# Side-chain requirements of a nanobody against a Serratia DUF4265 protein

The target is the DUF4265 domain-containing protein from Serratia.

Target sequence: MNGSNKFINVATEGAAIKQSPFWIMLAREGETTDGRYISAELLIGLAKSYSPGLYCALVRKSHFHLLPMHSIGEIISAKTEICDDAVCLYVLIQPNDKWFSALVELELEAVPVFPALEFMESMAIIGAPYITGMALTTEPVVKDLEPLNKYMVKA

Starting nanobody, numbered sequentially along the chain: EVQVVESGGGLVQPGGSLRLSCAASGFTGSFPDMYVAWYRQAPGNQHERVAIIDDDGRTGYRDSVKGRFTISRDNAKNTGYLQMNSLKSEDTAVYYCATYVYEISGGKGVTAYWGQGTQVTVSS

In silico complex, binder last:
Amino acid sequence: MNGSNKFINVATEGAAIKQSPFWIMLAREGETTDGRYISAELLIGLAKSYSPGLYCALVRKSHFHLLPMHSIGEIISAKTEICDDAVCLYVLIQPNDKWFSALVELELEAVPVFPALEFMESMAIIGAPYITGMALTTEPVVKDLEPLNKYMVKA
Amino acid sequence: EVQVVESGGGLVQPGGSLRLSCAASGFTGSFPDMYVAWYRQAPGNQHERVAIIDDDGRTGYRDSVKGRFTISRDNAKNTGYLQMNSLKSEDTAVYYCATYVYEISGGKGVTAYWGQGTQVTVSS
């Protein structure tokens, strides 16, 4: 029992300790701080097209972490809601086992960290805009985002 | 093939009311899955959005119309509405309905379809 088969069961039991998924706002319709404009059509389209079964967007510490082993979570759903008079894009984040240590490391630097949307303007499989990922940033260009520090939960 | 038709415009005195309708047809999808918005354009001005309603019934309004205008929808009739109360001369414009349609089979994502517009004139 304690031999070769125990670790299969431990991996399953370890998954039960995973942090629960949570919704965050990833983007908002309107002008960004660097003068660009995010349209309602873009955000509605991103939410409607997103399917993790088609392509699972990963959460990464930076835009340049290209491999799945670098991820700290994944986007498992997307939706839009109206916030005041603007369309806002929300995503459901499923943290993985690296999530907590990554956020503790960033909090030790005493700097708020925000989500940054990654998308392709035209993903070849569907020919439409598609959410490809989420990175962490200290200099968000989208207004009114919440810091990710509040989603640090110690089990 | 997607058609959007506005109606209900007209001449009204200040303080009066009008109800605009936005009838939509020709979709390959379902009307309950769509966003509906009302825009207006006065001569010499750009289009401005005055109200929007999402597929769950949540609404948003431009500050200048908040409390006076109410957007709604009747999914059984594939129709959106704009109830305009306490009308002011500043509300005089051509009003346009936009329907945001998701068309994945065409490879476009979301497309906005516009009606021809309906004139609203608020004058003594």

All structures and effects described here are computed predictions, plausible but not verified by measurement.

## CDR2 and CDR3 at the target's helix and strand

The variant with glycine in place of Asp55, in CDR2, shows better predicted binding and becomes the parent sequence. A salt bridge to target Lys48 disappears, but binder Tyr35 gains packing against target Ile82 and Val87 and a hydrogen bond to the backbone of target Thr80. Glycine makes no lasting contact itself, so its flexibility may let nearby residues settle more closely.

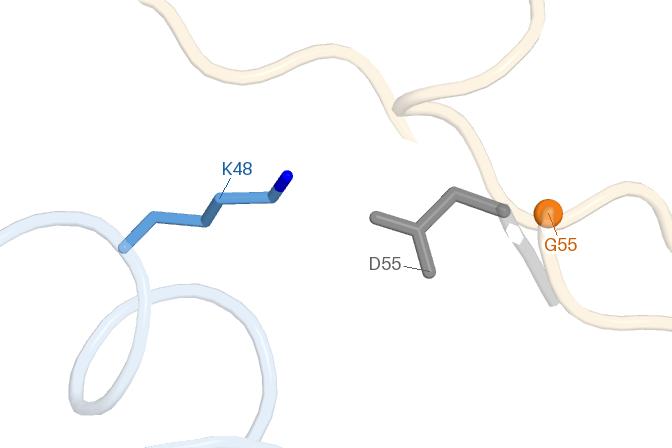
Glycine in place of Asp55 near target Lys48, with the old side chain in gray, the new residue in orange and the target in blue. Only one of the repeated predictions is pictured each time, with dashes for its possible hydrogen bonds; the text goes by what most predictions agree on, which may be fewer bonds.

It seems from the model that threonine in place of Tyr102, in CDR3, is highly unfavorable to binding. The tyrosine lies against Lys48 and Ser49 of the target helix, whereas threonine only grazes Lys48 and is probably too short to cover this surface.

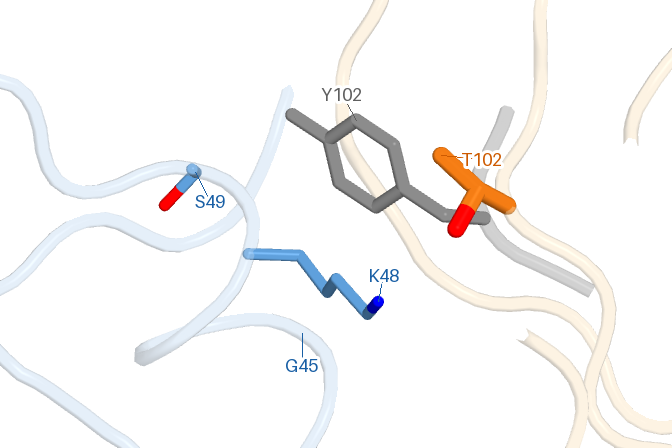
Threonine in place of Tyr102, with target Gly45, Lys48 and Ser49.

Leucine in place of Val110, also in CDR3, seems to do little to predicted binding, and the parent sequence is kept. Both aliphatic side chains rest on target Glu41, Ile44 and Gly45, so the extra carbon reaches no new partner.

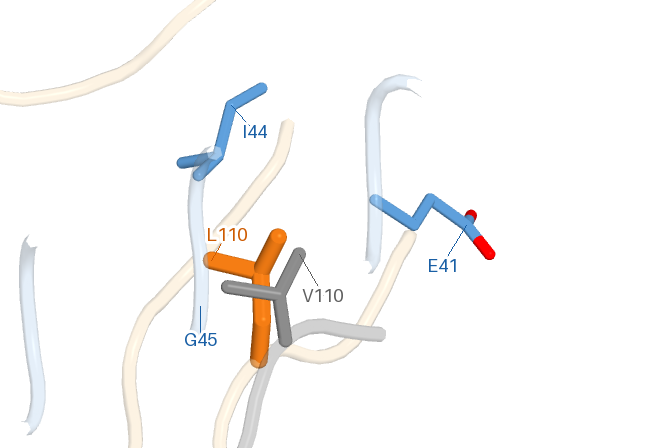
Leucine in place of Val110, with target Glu41, Ile44 and Gly45.

If tyrosine is put in place of Asp33, isoleucine in place of Arg58, methionine in place of Ile104 and threonine in place of Val110, the parent sequence is expected to remain by far the better binder. In the parent, the Asp33 backbone hydrogen-bonds to target Lys48, Arg58 pairs with target Glu81, Ile104 brushes the target loop around Gly127, and Val110 covers the helix. The variant cannot be placed reliably on the target, and no single change can be blamed.

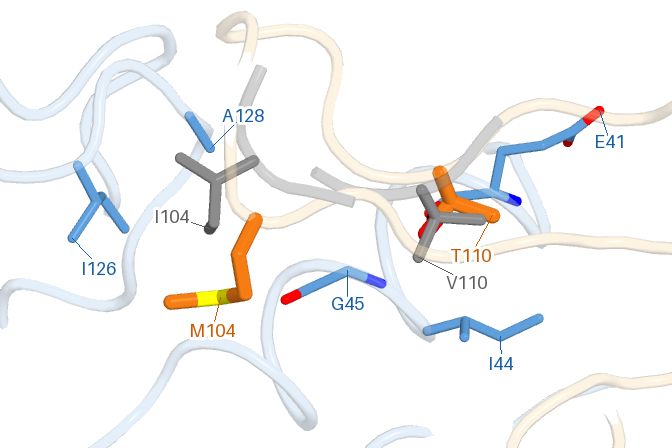
Threonine in place of Val110 and methionine in place of Ile104, with target Glu41, Ile44, Gly45, Ile126 and Ala128.

The modeled complex suggests that serine in place of Arg58, in CDR2, leaves binding about the same, and it is not adopted. Arginine's packing and salt bridge with target Glu81 give way to a faint contact with target Ile82, while binder Tyr61 and Lys66 lose their links to target Asp84's neighbor, Asp85. These polar contacts may contribute little overall, perhaps because water competes for them.

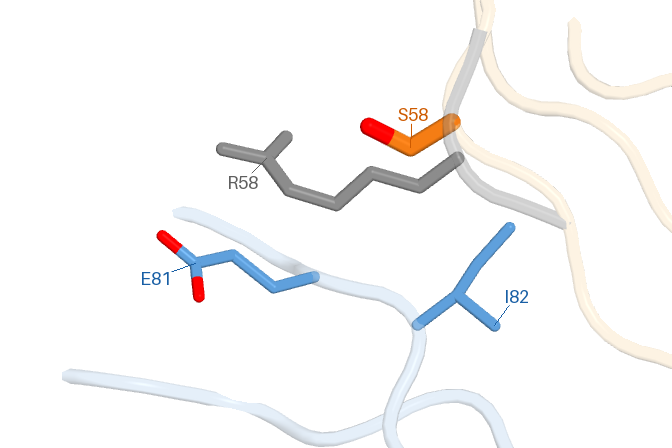
Serine in place of Arg58, with target Glu81 and Ile82.

## The surface around target Ile44 and Ile82

The variant with arginine in place of Tyr35, in CDR1, shows much poorer predicted binding and has no dependable bound arrangement. Tyrosine sits among target Ile44, Ile82 and Val87 and hydrogen-bonds to target Thr80. Burying a positive charge in this hydrophobic patch is probably costly.

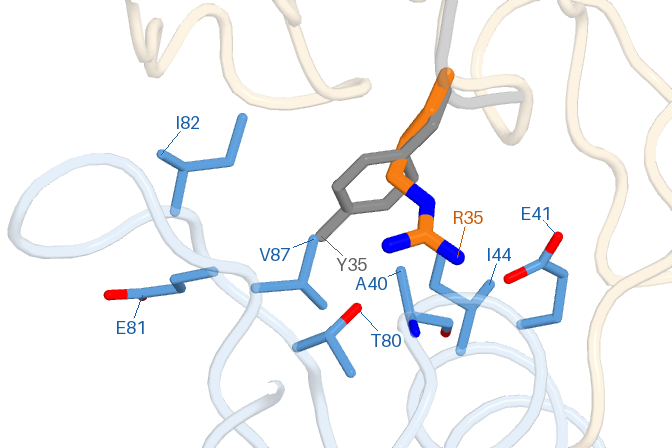
Arginine in place of Tyr35, laid onto the parent's pose, with target Ile44, Thr80, Ile82 and Val87.

Arginine in place of Gly60, in CDR2, appears strongly unfavorable to modeled binding. Glycine lies just within reach of target Ile82 and Asp85, so a long side chain may have no room, although the variant's placement is too uncertain to confirm this.

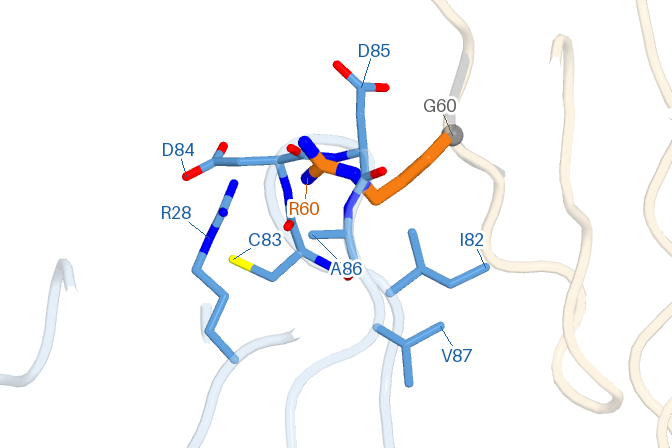
Arginine in place of Gly60, laid onto the parent's pose, with target Arg28 and Ile82 through Val87.

Histidine in place of Tyr100, in CDR3, seems to hurt predicted binding. It keeps the packing against target Glu41 and Ile44 and even adds a hydrogen bond to Glu41, so the contacts do not explain the loss. The more polar ring may be harder to remove from water.

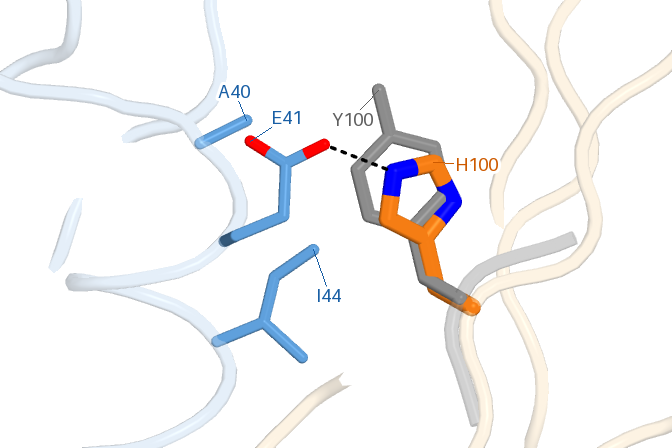
Histidine in place of Tyr100, with target Ala40, Glu41 and Ile44.

With threonine in place of Asp33, phenylalanine in place of Ile52, and histidine in place of both Tyr61 and Val110, the variant is expected to bind far less well than the parent sequence. The original residues span the interface: Asp33 and Tyr61 bond through their backbones to target Lys48 and Asp85, respectively, while Ile52 meets target Ile82 and Val110 meets the helix. Larger rings at the packing positions could cause crowding, but no trustworthy complex emerges and the effects cannot be separated.

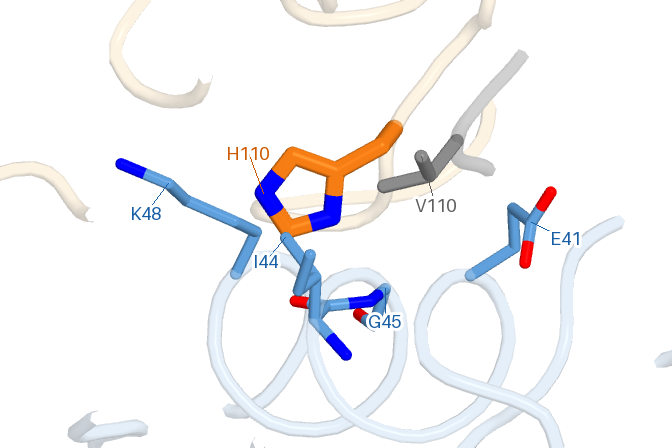
Histidine in place of Val110, laid onto the parent's pose, with target Glu41, Ile44, Gly45 and Lys48.

## CDR3 between the target's helix and Gly127 loop

The modeled complex suggests that histidine in place of Tyr102 loosens binding. The smaller ring still meets target Lys48 but no longer covers target Ser49, again pointing to a need for reach. Elsewhere, binder Tyr100 gains contact with target Ala40, while binder Tyr61 and Lys66 release target Asp85.

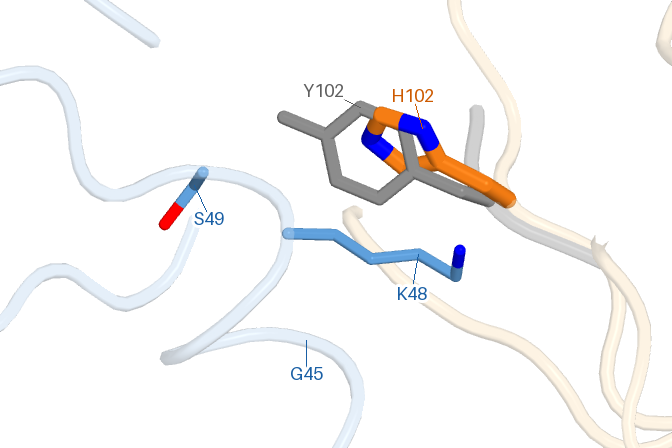
Histidine in place of Tyr102, with target Gly45, Lys48 and Ser49.

The variant with threonine in place of Gly106, in CDR3, shows better predicted binding and becomes the parent sequence, retaining Gly55. Neither residue touches the target consistently, so direct contacts do not account for the gain. Threonine allows fewer backbone conformations and may steady the loop.

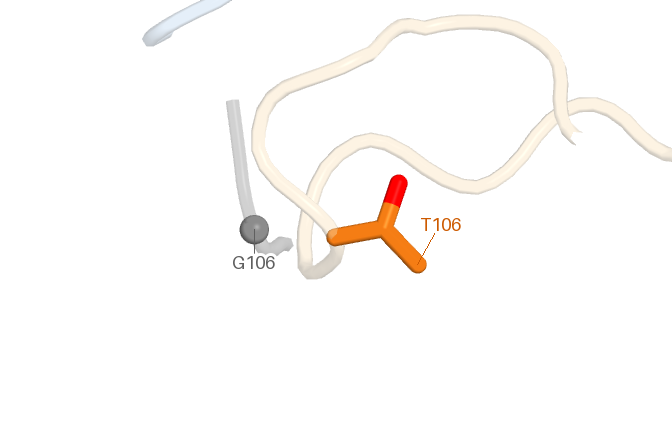
Threonine in place of Gly106, with no target residue close enough to be drawn.

Together, asparagine in place of Tyr35, lysine in place of Arg58, tryptophan in place of Tyr102 and valine in place of Lys108 seem very unfavorable to predicted binding. The model finds no convincing complex. In the parent, Arg58 pairs with target Glu81 and Lys108 skims the target loop, while Tyr35 covers the hydrophobic patch and Tyr102 lies on the helix, hydrogen-bonded to target Ser49. Losing the tyrosines is a plausible cause, though this variant isolates neither.

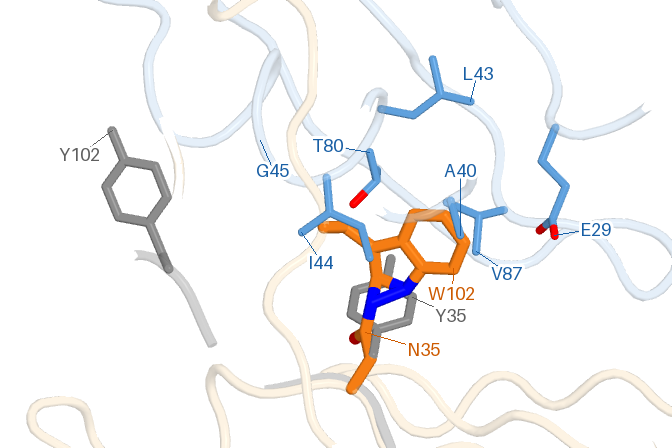
Asparagine in place of Tyr35 and tryptophan in place of Tyr102, laid onto the parent's pose, with target Ile44, Gly45, Thr80 and Val87.

Phenylalanine in place of Tyr102 seems to weaken computed binding. The ring covers target Gly45, Lys48 and Ser49, but the hydrogen bond to Ser49 is gone. Binder Val110 also loses target Gly45, while binder Ile104 gains target Ile126. Tyrosine's hydroxyl therefore appears to matter alongside its ring.

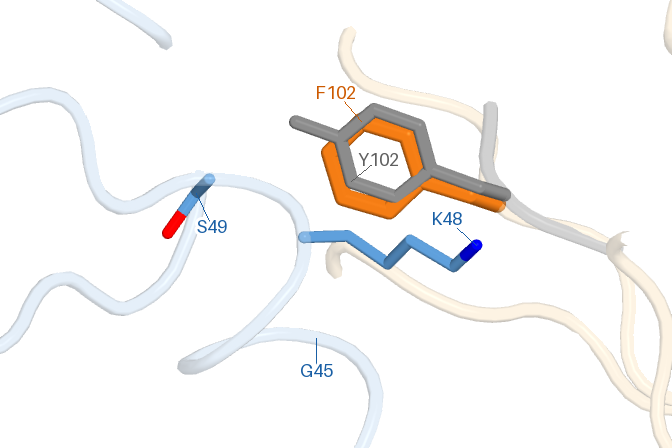
Phenylalanine in place of Tyr102, with target Gly45, Lys48 and Ser49.

If aspartate is put in place of Ile104, the parent sequence is predicted to stay the better binder. Neither CDR3 residue holds a stable contact with the target, but binder Tyr102 loses its hydrogen bond to target Ser49, suggesting an indirect disturbance of the loop.

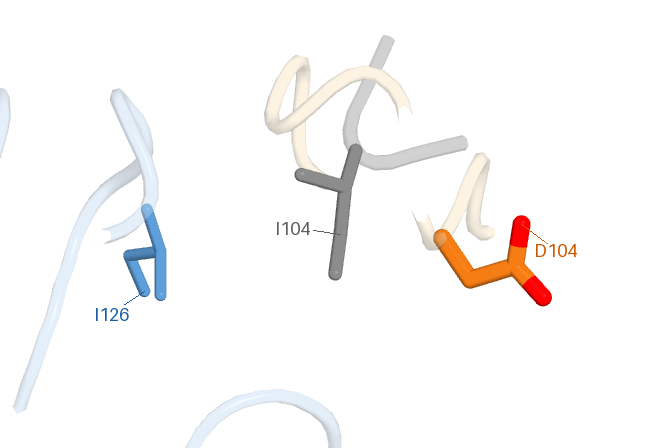
Aspartate in place of Ile104, with target Ile126.

The model suggests that leucine in place of Tyr100 leaves binding essentially unchanged, and the parent sequence stands. Leucine keeps target Glu41 but loses target Ile44. Binder Tyr35 loses its bond to the target Thr80 backbone, binder Tyr102 takes over target Gly45 from Val110, and binder Ile104 meets target Ile126. Taken with the histidine variant, this suggests that nonpolar surface matters more than a ring at position 100.

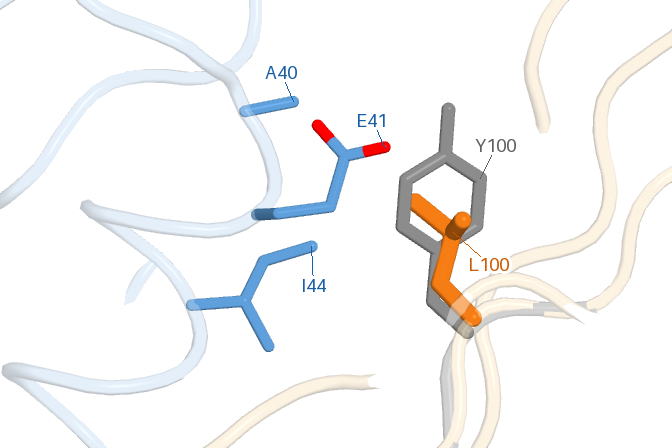
Leucine in place of Tyr100, with target Ala40, Glu41 and Ile44.

## The target's Thr80 strand and Ile126 backbone

The variant with phenylalanine in place of Tyr35, aspartate in place of Gly55, arginine in place of Asp56 and glycine in place of Ser105 shows better predicted binding and becomes the parent sequence. Positions 55, 56 and 105 have no persistent target contact beforehand. Now Asp55 restores the salt bridge to target Lys48, and Arg56 pairs with target Glu81 and hydrogen-bonds to the target Thr80 backbone, so CDR2 matches both nearby charges. Gly105 bonds backbone to backbone with target Ile126 and Gly127, as binder Thr106 does with Gly127, and binder Tyr102 gains target Gly45.

Of the tyrosine's contacts, Phe35 keeps only target Ile44. Binder Arg58 stops packing against target Glu81, and target Asp85 loses both its bond to binder Tyr61 and its close approach to the like charge of binder Asp63. The gain belongs to the combination, since none of these changes is tested alone in this background.

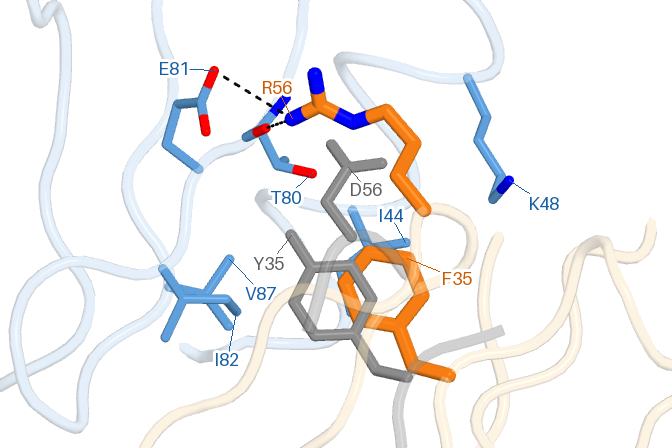
Phenylalanine in place of Tyr35 and arginine in place of Asp56, with target Ile44, Lys48, Thr80, Glu81, Ile82 and Val87.

It seems that histidine in place of Gly105 is inconsequential for predicted binding, and it is not carried forward. Histidine keeps the backbone pairing with target Ile126 and adds packing and a hydrogen bond there, but gives up target Gly127. Binder Arg58 regains its packing against target Glu81, and the gains and loss may simply cancel.

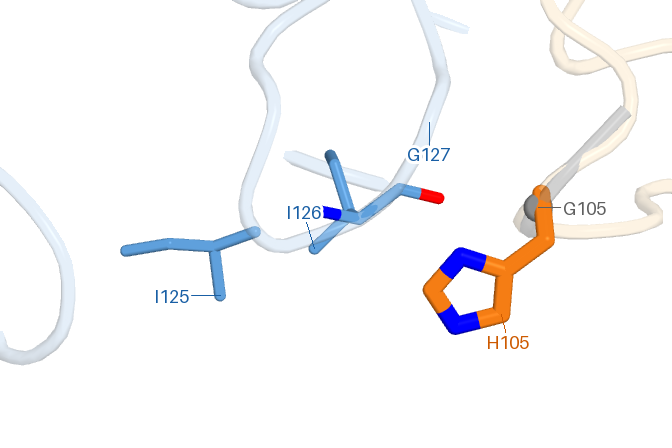
Histidine in place of Gly105, with target Ile125, Ile126 and Gly127.

## The interface as a whole

The best design of the series has this sequence: EVQVVESGGGLVQPGGSLRLSCAASGFTGSFPDMFVAWYRQAPGNQHERVAIIDDRGRTGYRDSVKGRFTISRDNAKNTGYLQMNSLKSEDTAVYYCATYVYEIGTGKGVTAYWGQGTQVTVSS

It differs from the start by Phe35, Arg56, Gly105 and Thr106, with position 55 back at aspartate. It is predicted to bind far better than the start, and its interface is modeled with confidence.

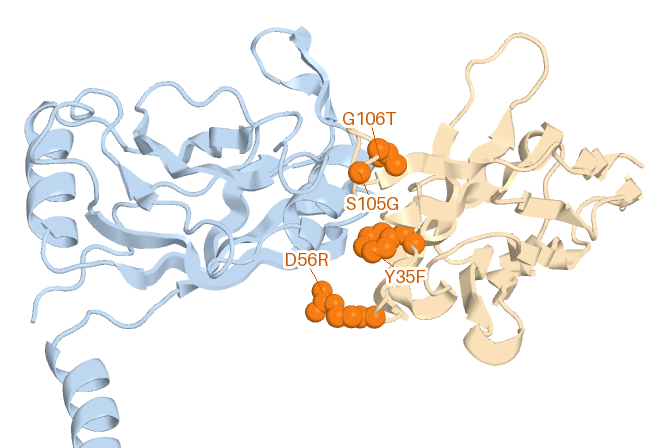
The final complex, with the target in pale blue, the binder in pale orange and side chains that differ from the start as orange spheres.

The predictions favor a binder that covers target Ile44 and the surrounding helix with an aromatic ring at position 35, tyrosine or leucine at 100, and valine or leucine at 110. Position 102 is more selective, favoring tyrosine to lie along target Lys48 and hydrogen-bond to target Ser49.

Around this core, the favored design sets Ile52 and Asp54 against target Ile82 and offers complementary charges: framework Arg49 for target Glu29, Asp55 for target Lys48, and Arg56 and Arg58 for target Glu81. Not every salt bridge is needed, as glycine at 55 and serine at 58 indicate. CDR3 meets target Ile126 and Gly127 through its backbone, with glycine or histidine accepted at 105 and threonine preferred to glycine at 106.

The predictions disfavor arginine at binder positions 35 and 60, histidine at 100, aspartate at 104, and threonine, histidine or phenylalanine in place of Tyr102.